The target is the bacterial addiction module toxin RelE.

Target sequence: MSYQVEIAPAAVRQIKKLTPDIQQQVVQRLEELALEPRPDGVVKLSGSNSLYRVRLGAYRIIYQIQDNLLLVTVVKVGHRRDVYR

Starting nanobody, numbered sequentially along the chain: EVQLVESGGGLVQPGGSLRLSCAASGFTLDSNSTIHWVRRAPGKGEELVARIYPYNGDTYYADSVKGRFTISADISKNTAYLQMNSLRVEDTAVYYCARSFFSDLSGGGLLFSFHWGQGTLVTVSS

Computed backbone of the complex, before any changes:
Amino acid sequence: MSYQVEIAPAAVRQIKKLTPDIQQQVVQRLEELALEPRPDGVVKLSGSNSLYRVRLGAYRIIYQIQDNLLLVTVVKVGHRRDVYR
Amino acid sequence: EVQLVESGGGLVQPGGSLRLSCAASGFTLDSNSTIHWVRRAPGKGEELVARIYPYNGDTYYADSVKGRFTISADISKNTAYLQMNSLRVEDTAVYYCARSFFSDLSGGGLLFSFHWGQGTLVTVSS
């Protein structure tokens, strides 16, 4: 059973700024999240939004999980220095 | 109607080989299609085994299968394949073919979705 992965418009723009190689790695990571939204190494961020973070090298993917909808929503993708600003 | 139909599973001894096929219909293997083989072993979650982007031939393999499994696609036949060599008991699982693709959402977002096959059982046993 897989989750659908929605990518918010801001995250789409952030992904498009990455090199093609990193974009492909992001896509692979999203495929993995669709199969298992809470992989090893995931960090649950505080708050009621059910926000999570995974690593992709020096980059981070920040996303929300809605288990009742089988939906992952990617809200931010960026370099670790920038993704928290 | 979109369909993915897997075939080629069966019983094989350790060290043996099998070739799985995934015949697609209702869509084409184009720039908006990536094909995956995903397996589910008894009592375990789903594992992404291999993927191919048939439009350009890019592939990925899980570390557990690198060097033993080869994914390929024949666009003219709308079919993907998984060649499995040097099989081990721990490769025993139901193997699913899946297509991943993007759809546009209003406002500039994307939705990333899967179409799934029904699976084919691979049993590696003495």

Every structure and outcome here is a computer prediction, with nothing measured in a lab.

What happens when the starting binder takes Ser100Asn and Leu111Tyr, both in CDR3?

Prediction: This variant is expected to bind far more weakly than the reference, meaning the best design so far, on which each variant is built. In the reference, Leu111 rests against target Gln4 and Glu6, while Ser100 grazes target Glu31. The variant cannot be placed reliably on the target, and neither mutation can be blamed alone.

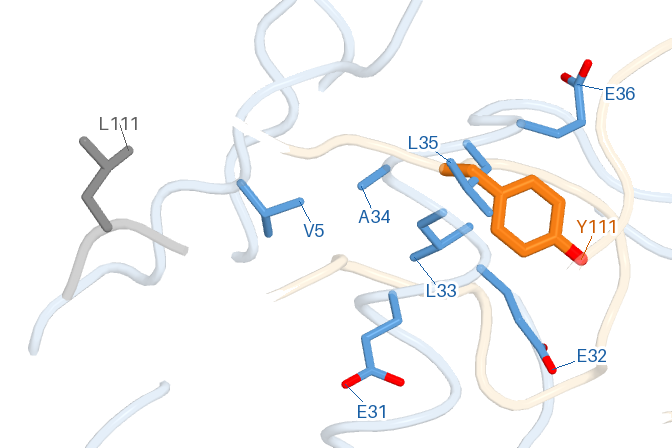
Leu111Tyr, overlaid on the reference pose near target Val5 and Glu31 to Glu36, with the old side chain gray, the new one orange and target residues blue. The close-ups each come from a single predicted structure, whose polar contacts are dashed; some don't hold up in repeat predictions, and the text doesn't count them.

How does Ser113His in CDR3 fare?

Prediction: It is computed to be strongly unfavorable. Ser113 hydrogen-bonds to target Gln4, whereas histidine finds no lasting partner. Binder Leu111 also loses Gln4, and binder Phe114 shifts from target Ala34 to Leu35, suggesting that the bulkier ring disturbs its neighbors.

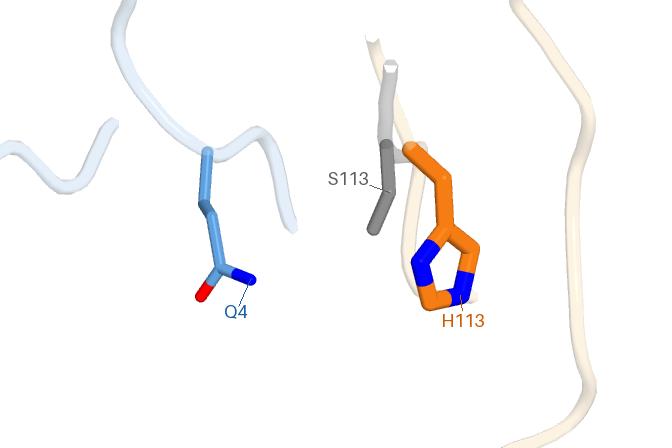
Ser113His beside target Gln4.

What about Ser100Thr in CDR3?

Prediction: The mutation is expected to hurt. Threonine forms a hydrogen bond with target Glu31, which serine only brushes, so the contacts do not explain the loss.

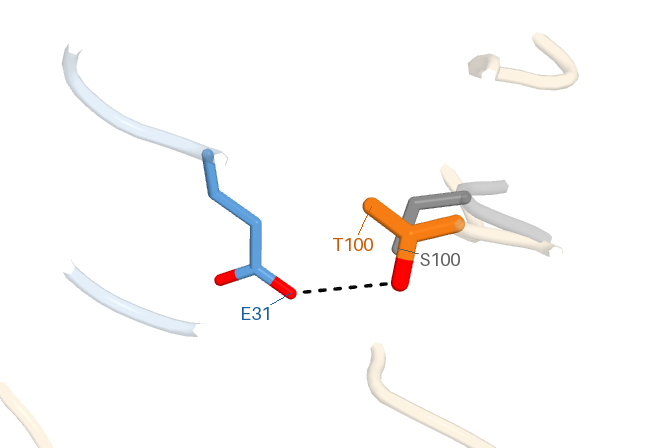
Ser100Thr beside target Glu31.

What comes of pairing Arg51Gln in CDR2 with Leu110Gln in CDR3?

Prediction: Much weaker binding is predicted. Position 51 trades its salt bridge to target Glu31 for a neutral hydrogen bond and contact with target Gln28. Gln110 keeps the backbone bond to target Ile7 and the contact with Val12, but no longer packs against Ile7. Lost charge pairing and lost hydrophobic contact could both contribute.

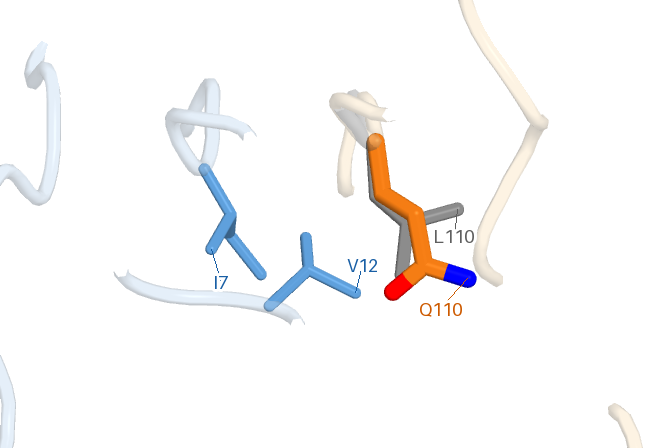
Leu110Gln with target Ile7 and Val12.

And Arg51Ser in CDR2 with Ser100Tyr in CDR3?

Prediction: The pair is computed to be very unfavorable. It removes the arginine that pairs with target Glu31 and puts a large ring where serine skims that same glutamate. No dependable bound structure emerges to show which matters more.

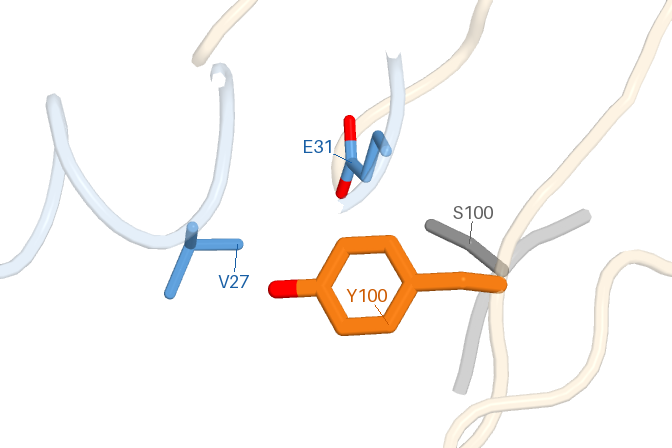
Ser100Tyr with target Val27 and Glu31.

What does Ser100His do alone?

Prediction: It is expected to hurt badly. The reference serine lies at the edge of target Glu31, and with histidine the binder's placement becomes uncertain. Together with the threonine result, this suggests little spare room at position 100.

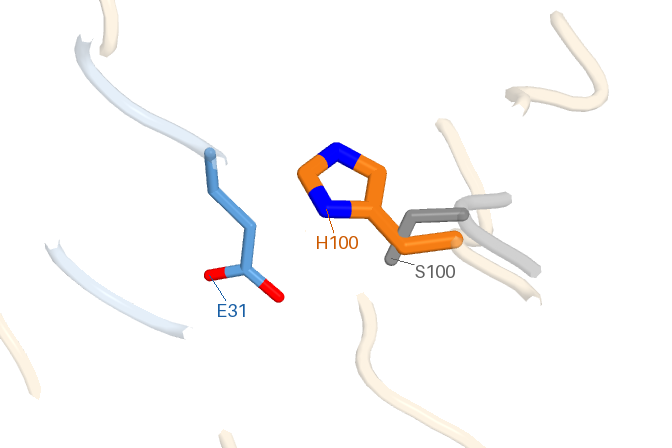
Ser100His near target Glu31.

How does CDR3 respond to Gly107Pro plus Leu110Ile?

Prediction: The variant is predicted to bind far more weakly. In the reference, Gly107 brushes target Pro9, and Leu110 bonds to the backbone of target Ile7 while nestling against Ile7 and Val12. The new contacts are uncertain, but proline and branched isoleucine both restrict the backbone and might distort the loop.

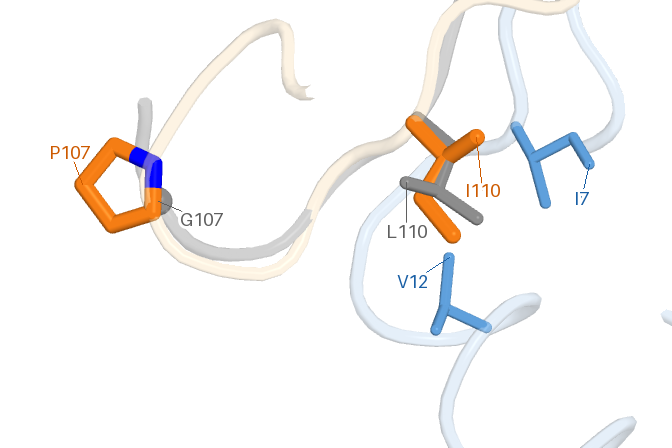
Leu110Ile and Gly107Pro with target Ile7 and Val12.

What is the effect of Arg51His in CDR2?

Prediction: It is computed to be unfavorable. Histidine leans on target Gln28 and hydrogen-bonds to Glu31, but arginine's salt bridge is gone. A shorter, mostly neutral side chain seems a poorer partner for this carboxylate.

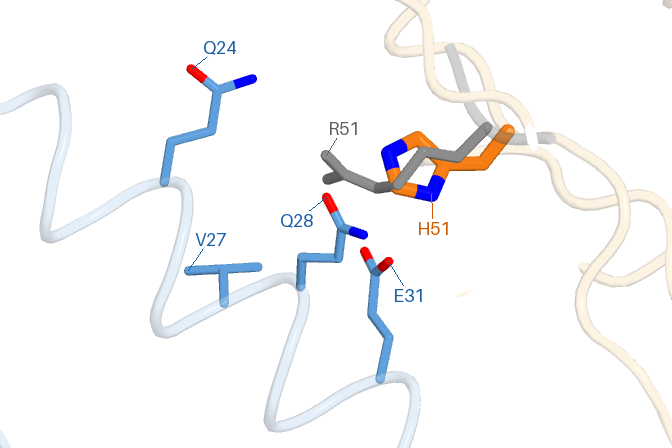
Arg51His with target Gln24, Val27, Gln28 and Glu31.

What if CDR3 carries both Ser100Asp and Phe112Leu?

Prediction: Together they are expected to hurt greatly. Phe112 bonds to the backbone of target Val5 and sits against Val5, Leu30 and Glu31, while the variant has no trustworthy placement. Aspartate at 100 might repel nearby target Glu31, though this pair cannot separate the two effects.

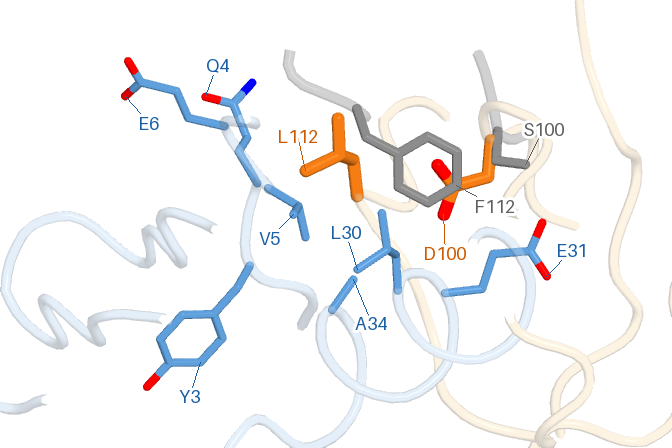
Phe112Leu and Ser100Asp, overlaid on the reference pose near target Val5, Leu30 and Glu31.

How does Gly108Tyr in CDR3 turn out?

Prediction: This binder is predicted to bind much more weakly. Glycine lightly touches target Pro9 and Val12, and tyrosine only skims the target from Glu6 to Pro9. The ring gains no firm contact, and the loop may need glycine's flexibility.

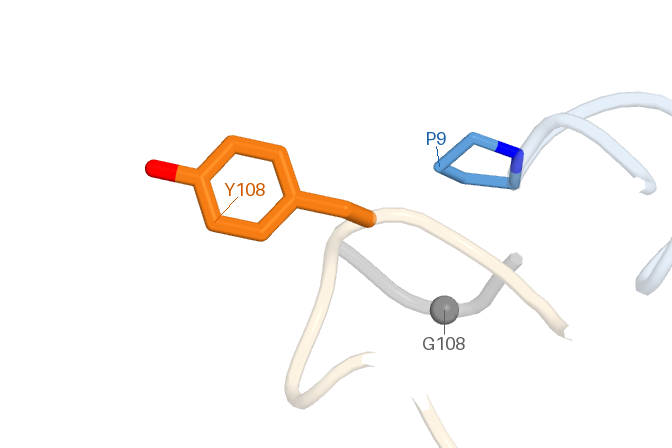
Gly108Tyr near target Pro9, with the old binder overlaid on the new pose.

What follows from Leu110Asn in CDR3?

Prediction: The change is computed to be highly unfavorable. Leucine covers target Ile7 and Val12, and with asparagine the complex cannot be modelled with confidence. A short polar side chain is probably a poor match for that hydrophobic patch.

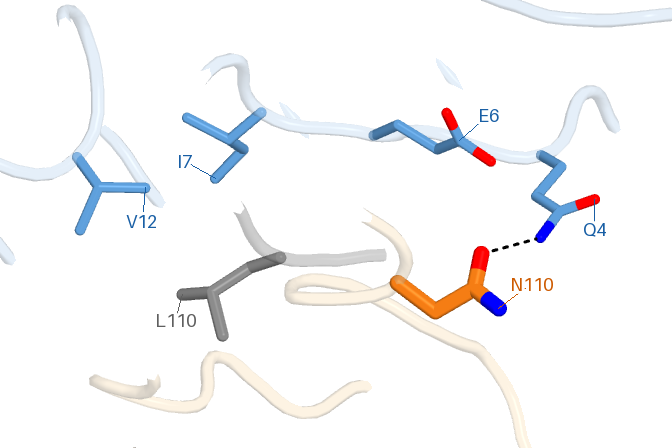
Leu110Asn with target Gln4, Glu6, Ile7 and Val12.

What does Phe112Leu in CDR3 do alone?

Prediction: It is expected to help, and this variant becomes the reference. Leucine preserves the backbone bond to target Val5 and the packing against Val5, Leu30 and Glu31, while binder Asp58 gains a hydrogen bond to target Gln24. The smaller hydrophobic side chain may let the binder settle more comfortably. This also points to Ser100Asp as the liability in the earlier pair.

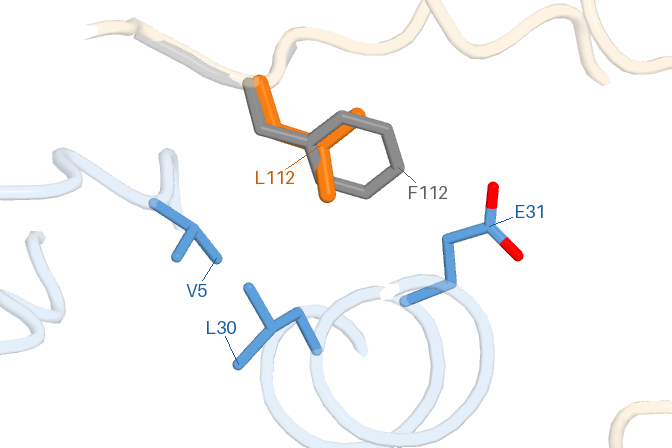
Phe112Leu with target Val5, Leu30 and Glu31.

With Leu112 in place, how does Ser113Leu fare next door?

Prediction: Far weaker binding is predicted. Ser113 only grazes target Gln4 in this reference, yet leucine leaves the binder without a reliable placement. Since histidine also fares badly here, small size may matter more than the hydrogen bond itself.

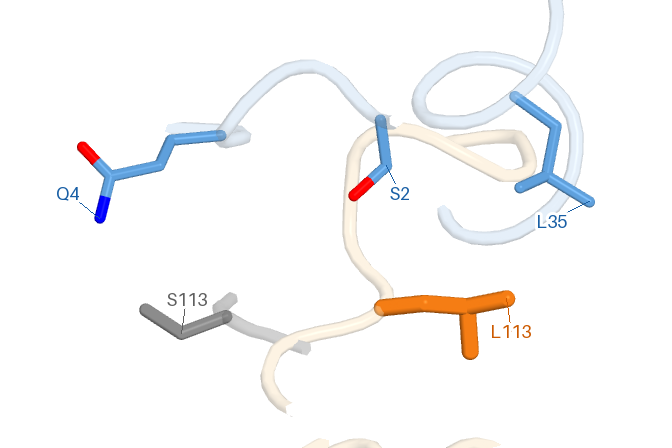
Ser113Leu, overlaid on the reference pose near target Ser2, Gln4 and Leu35.

What about Gly108Tyr together with Gly109Ile in CDR3?

Prediction: The combination is computed to be strongly unfavorable. Where the glycines make only glancing contacts, both new side chains press against target Pro9, and Ile109 also meets target Glu6. The added packing does not account for the loss, which may come from strain in the loop.

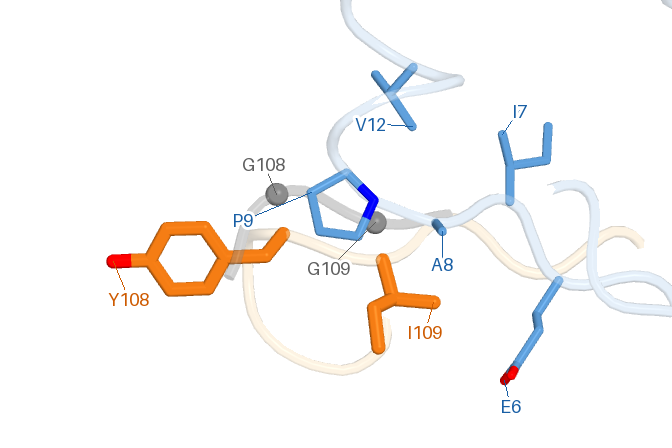
Gly109Ile and Gly108Tyr with target Glu6 to Pro9 and Val12.

How do Leu110Gln and Phe114Asn, both in CDR3, fare together?

Prediction: The variant is predicted to bind far more weakly. In the reference, Leu110 lies against target Ile7 and Val12, and Phe114 against Glu31 and Ala34 on the target's helix. With polar amides at both positions, no reliable complex emerges. Lost hydrophobic packing is a plausible cause, though each mutation's share is unknown.

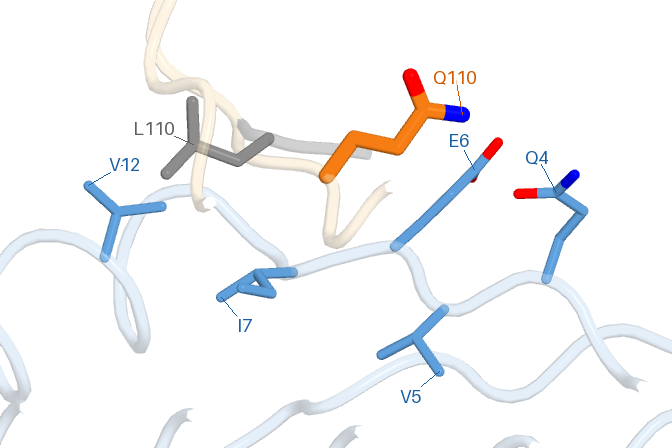
Leu110Gln with target Gln4 to Ile7 and Val12.

What happens with Arg51Asn in CDR2 and Ser100Val in CDR3?

Prediction: These mutations are expected to hurt severely. Target Glu31 loses its salt bridge from Arg51 and the hydrogen bond that Ser100 makes in this reference. Val100 scarcely reaches it, and Asn51 bonds to target Gln24, which binder Asp58 releases. Binder Leu112 exchanges contact with target Glu31 for Ile7. New contacts from binder His36 to Glu31 and binder Leu48 to target Gln28 apparently cannot compensate.

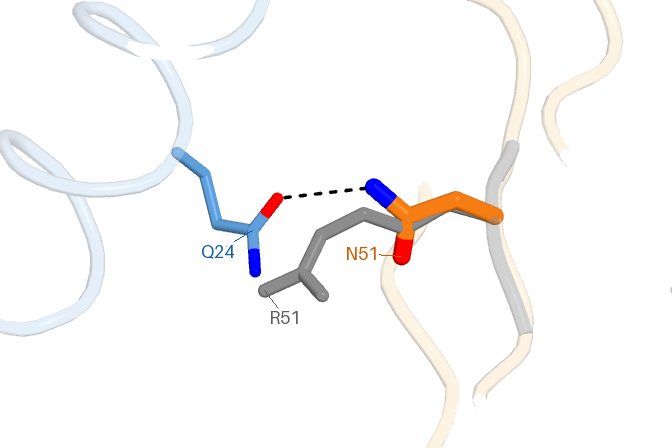
Arg51Asn near target Gln24, with the old binder overlaid on the new pose.

What comes of Thr34Arg in CDR1 with Tyr55Ser in CDR2?

Prediction: The pair is computed to be favorable, and both mutations join Phe112Leu in the new reference. Threonine only brushes target Glu31, whereas arginine forms a salt bridge with it, lies along target Val27 and hydrogen-bonds to target Gln24. Binder His36 and Ser100 gain contacts with Glu31 too. Meanwhile binder Arg51 gives up its salt bridge and its packing against target Gln28, and binder Asp58 lets go of Gln24. Position 55 has no lasting target contact before or after, so Arg34 is the likelier contributor, but no variant isolates it.

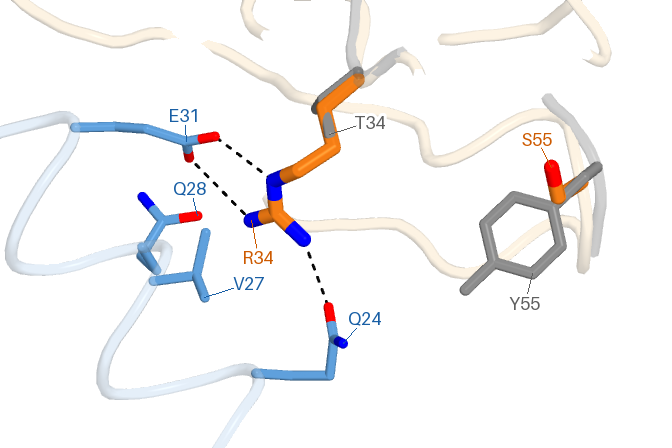
Thr34Arg and Tyr55Ser with target Gln24, Val27, Gln28 and Glu31.

What if CDR1 now takes Thr28Ser and Arg34Val?

Prediction: This variant is predicted to bind more weakly. Valine hardly reaches target Glu31 and lacks arginine's contacts with target Gln24 and Val27. Binder Arg51 resumes its salt bridge to Glu31 but drops a hydrogen bond to target Gln28, and binder His36 loses its bond to Glu31. Binder position 28 has no stable target contact either way, which suggests that losing Arg34 is the main cost.

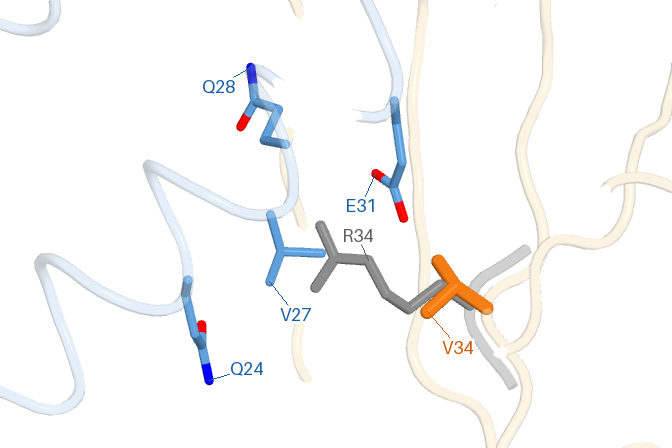
Arg34Val with target Gln24, Val27, Gln28 and Glu31.

How does Ser33Asp in CDR1 with Phe101Val in CDR3 turn out?

Prediction: The pair is expected to hurt. Neither position holds a lasting contact with the target before or after, so the contacts offer no explanation. An indirect effect on loop shape is possible.

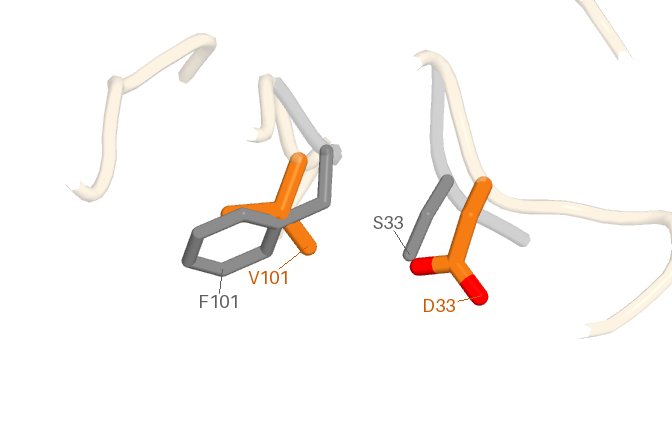
Ser33Asp and Phe101Val, with no target residue near enough to draw.

Which design comes out best overall?

The nanobody carrying Thr34Arg, Tyr55Ser and Phe112Leu is predicted to bind far more tightly than the start, and its interface is modelled with confidence.

Final sequence: EVQLVESGGGLVQPGGSLRLSCAASGFTLDSNSRIHWVRRAPGKGEELVARIYPSNGDTYYADSVKGRFTISADISKNTAYLQMNSLRVEDTAVYYCARSFFSDLSGGGLLLSFHWGQGTLVTVSS

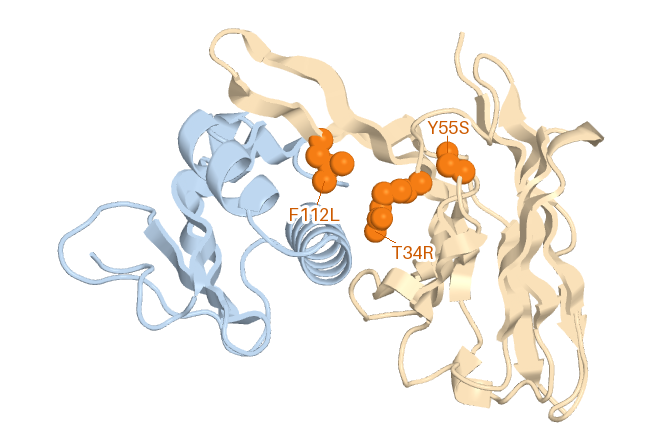
The whole final complex, with the target pale blue, the binder pale orange and the side chains that differ from the start as orange spheres.

What does this target want from a binder?

The predictions favor a CDR3 that runs along the target's strand, with backbone hydrogen bonds from binder positions 110 and 112 to target Ile7 and Val5. Leucine suits both, covering target Ile7 and Val12 from 110 and target Val5 and Leu30 from 112. Binder Phe102, Leu111, Phe114 and Trp116 extend the packing.

On the helix, they favor an arginine paired with target Glu31. In the best design this is binder Arg34, supported by hydrogen bonds from binder His36 and Ser100, while binder Arg51 bonds to target Gln28.

They argue against larger side chains at binder Ser100 and Ser113, polar replacements for Leu110, and leaving target Glu31 without a positive partner. Every variant that alters the binder's glycines at 107 to 109 is also computed to be unfavorable, so that stretch seems best kept small and flexible.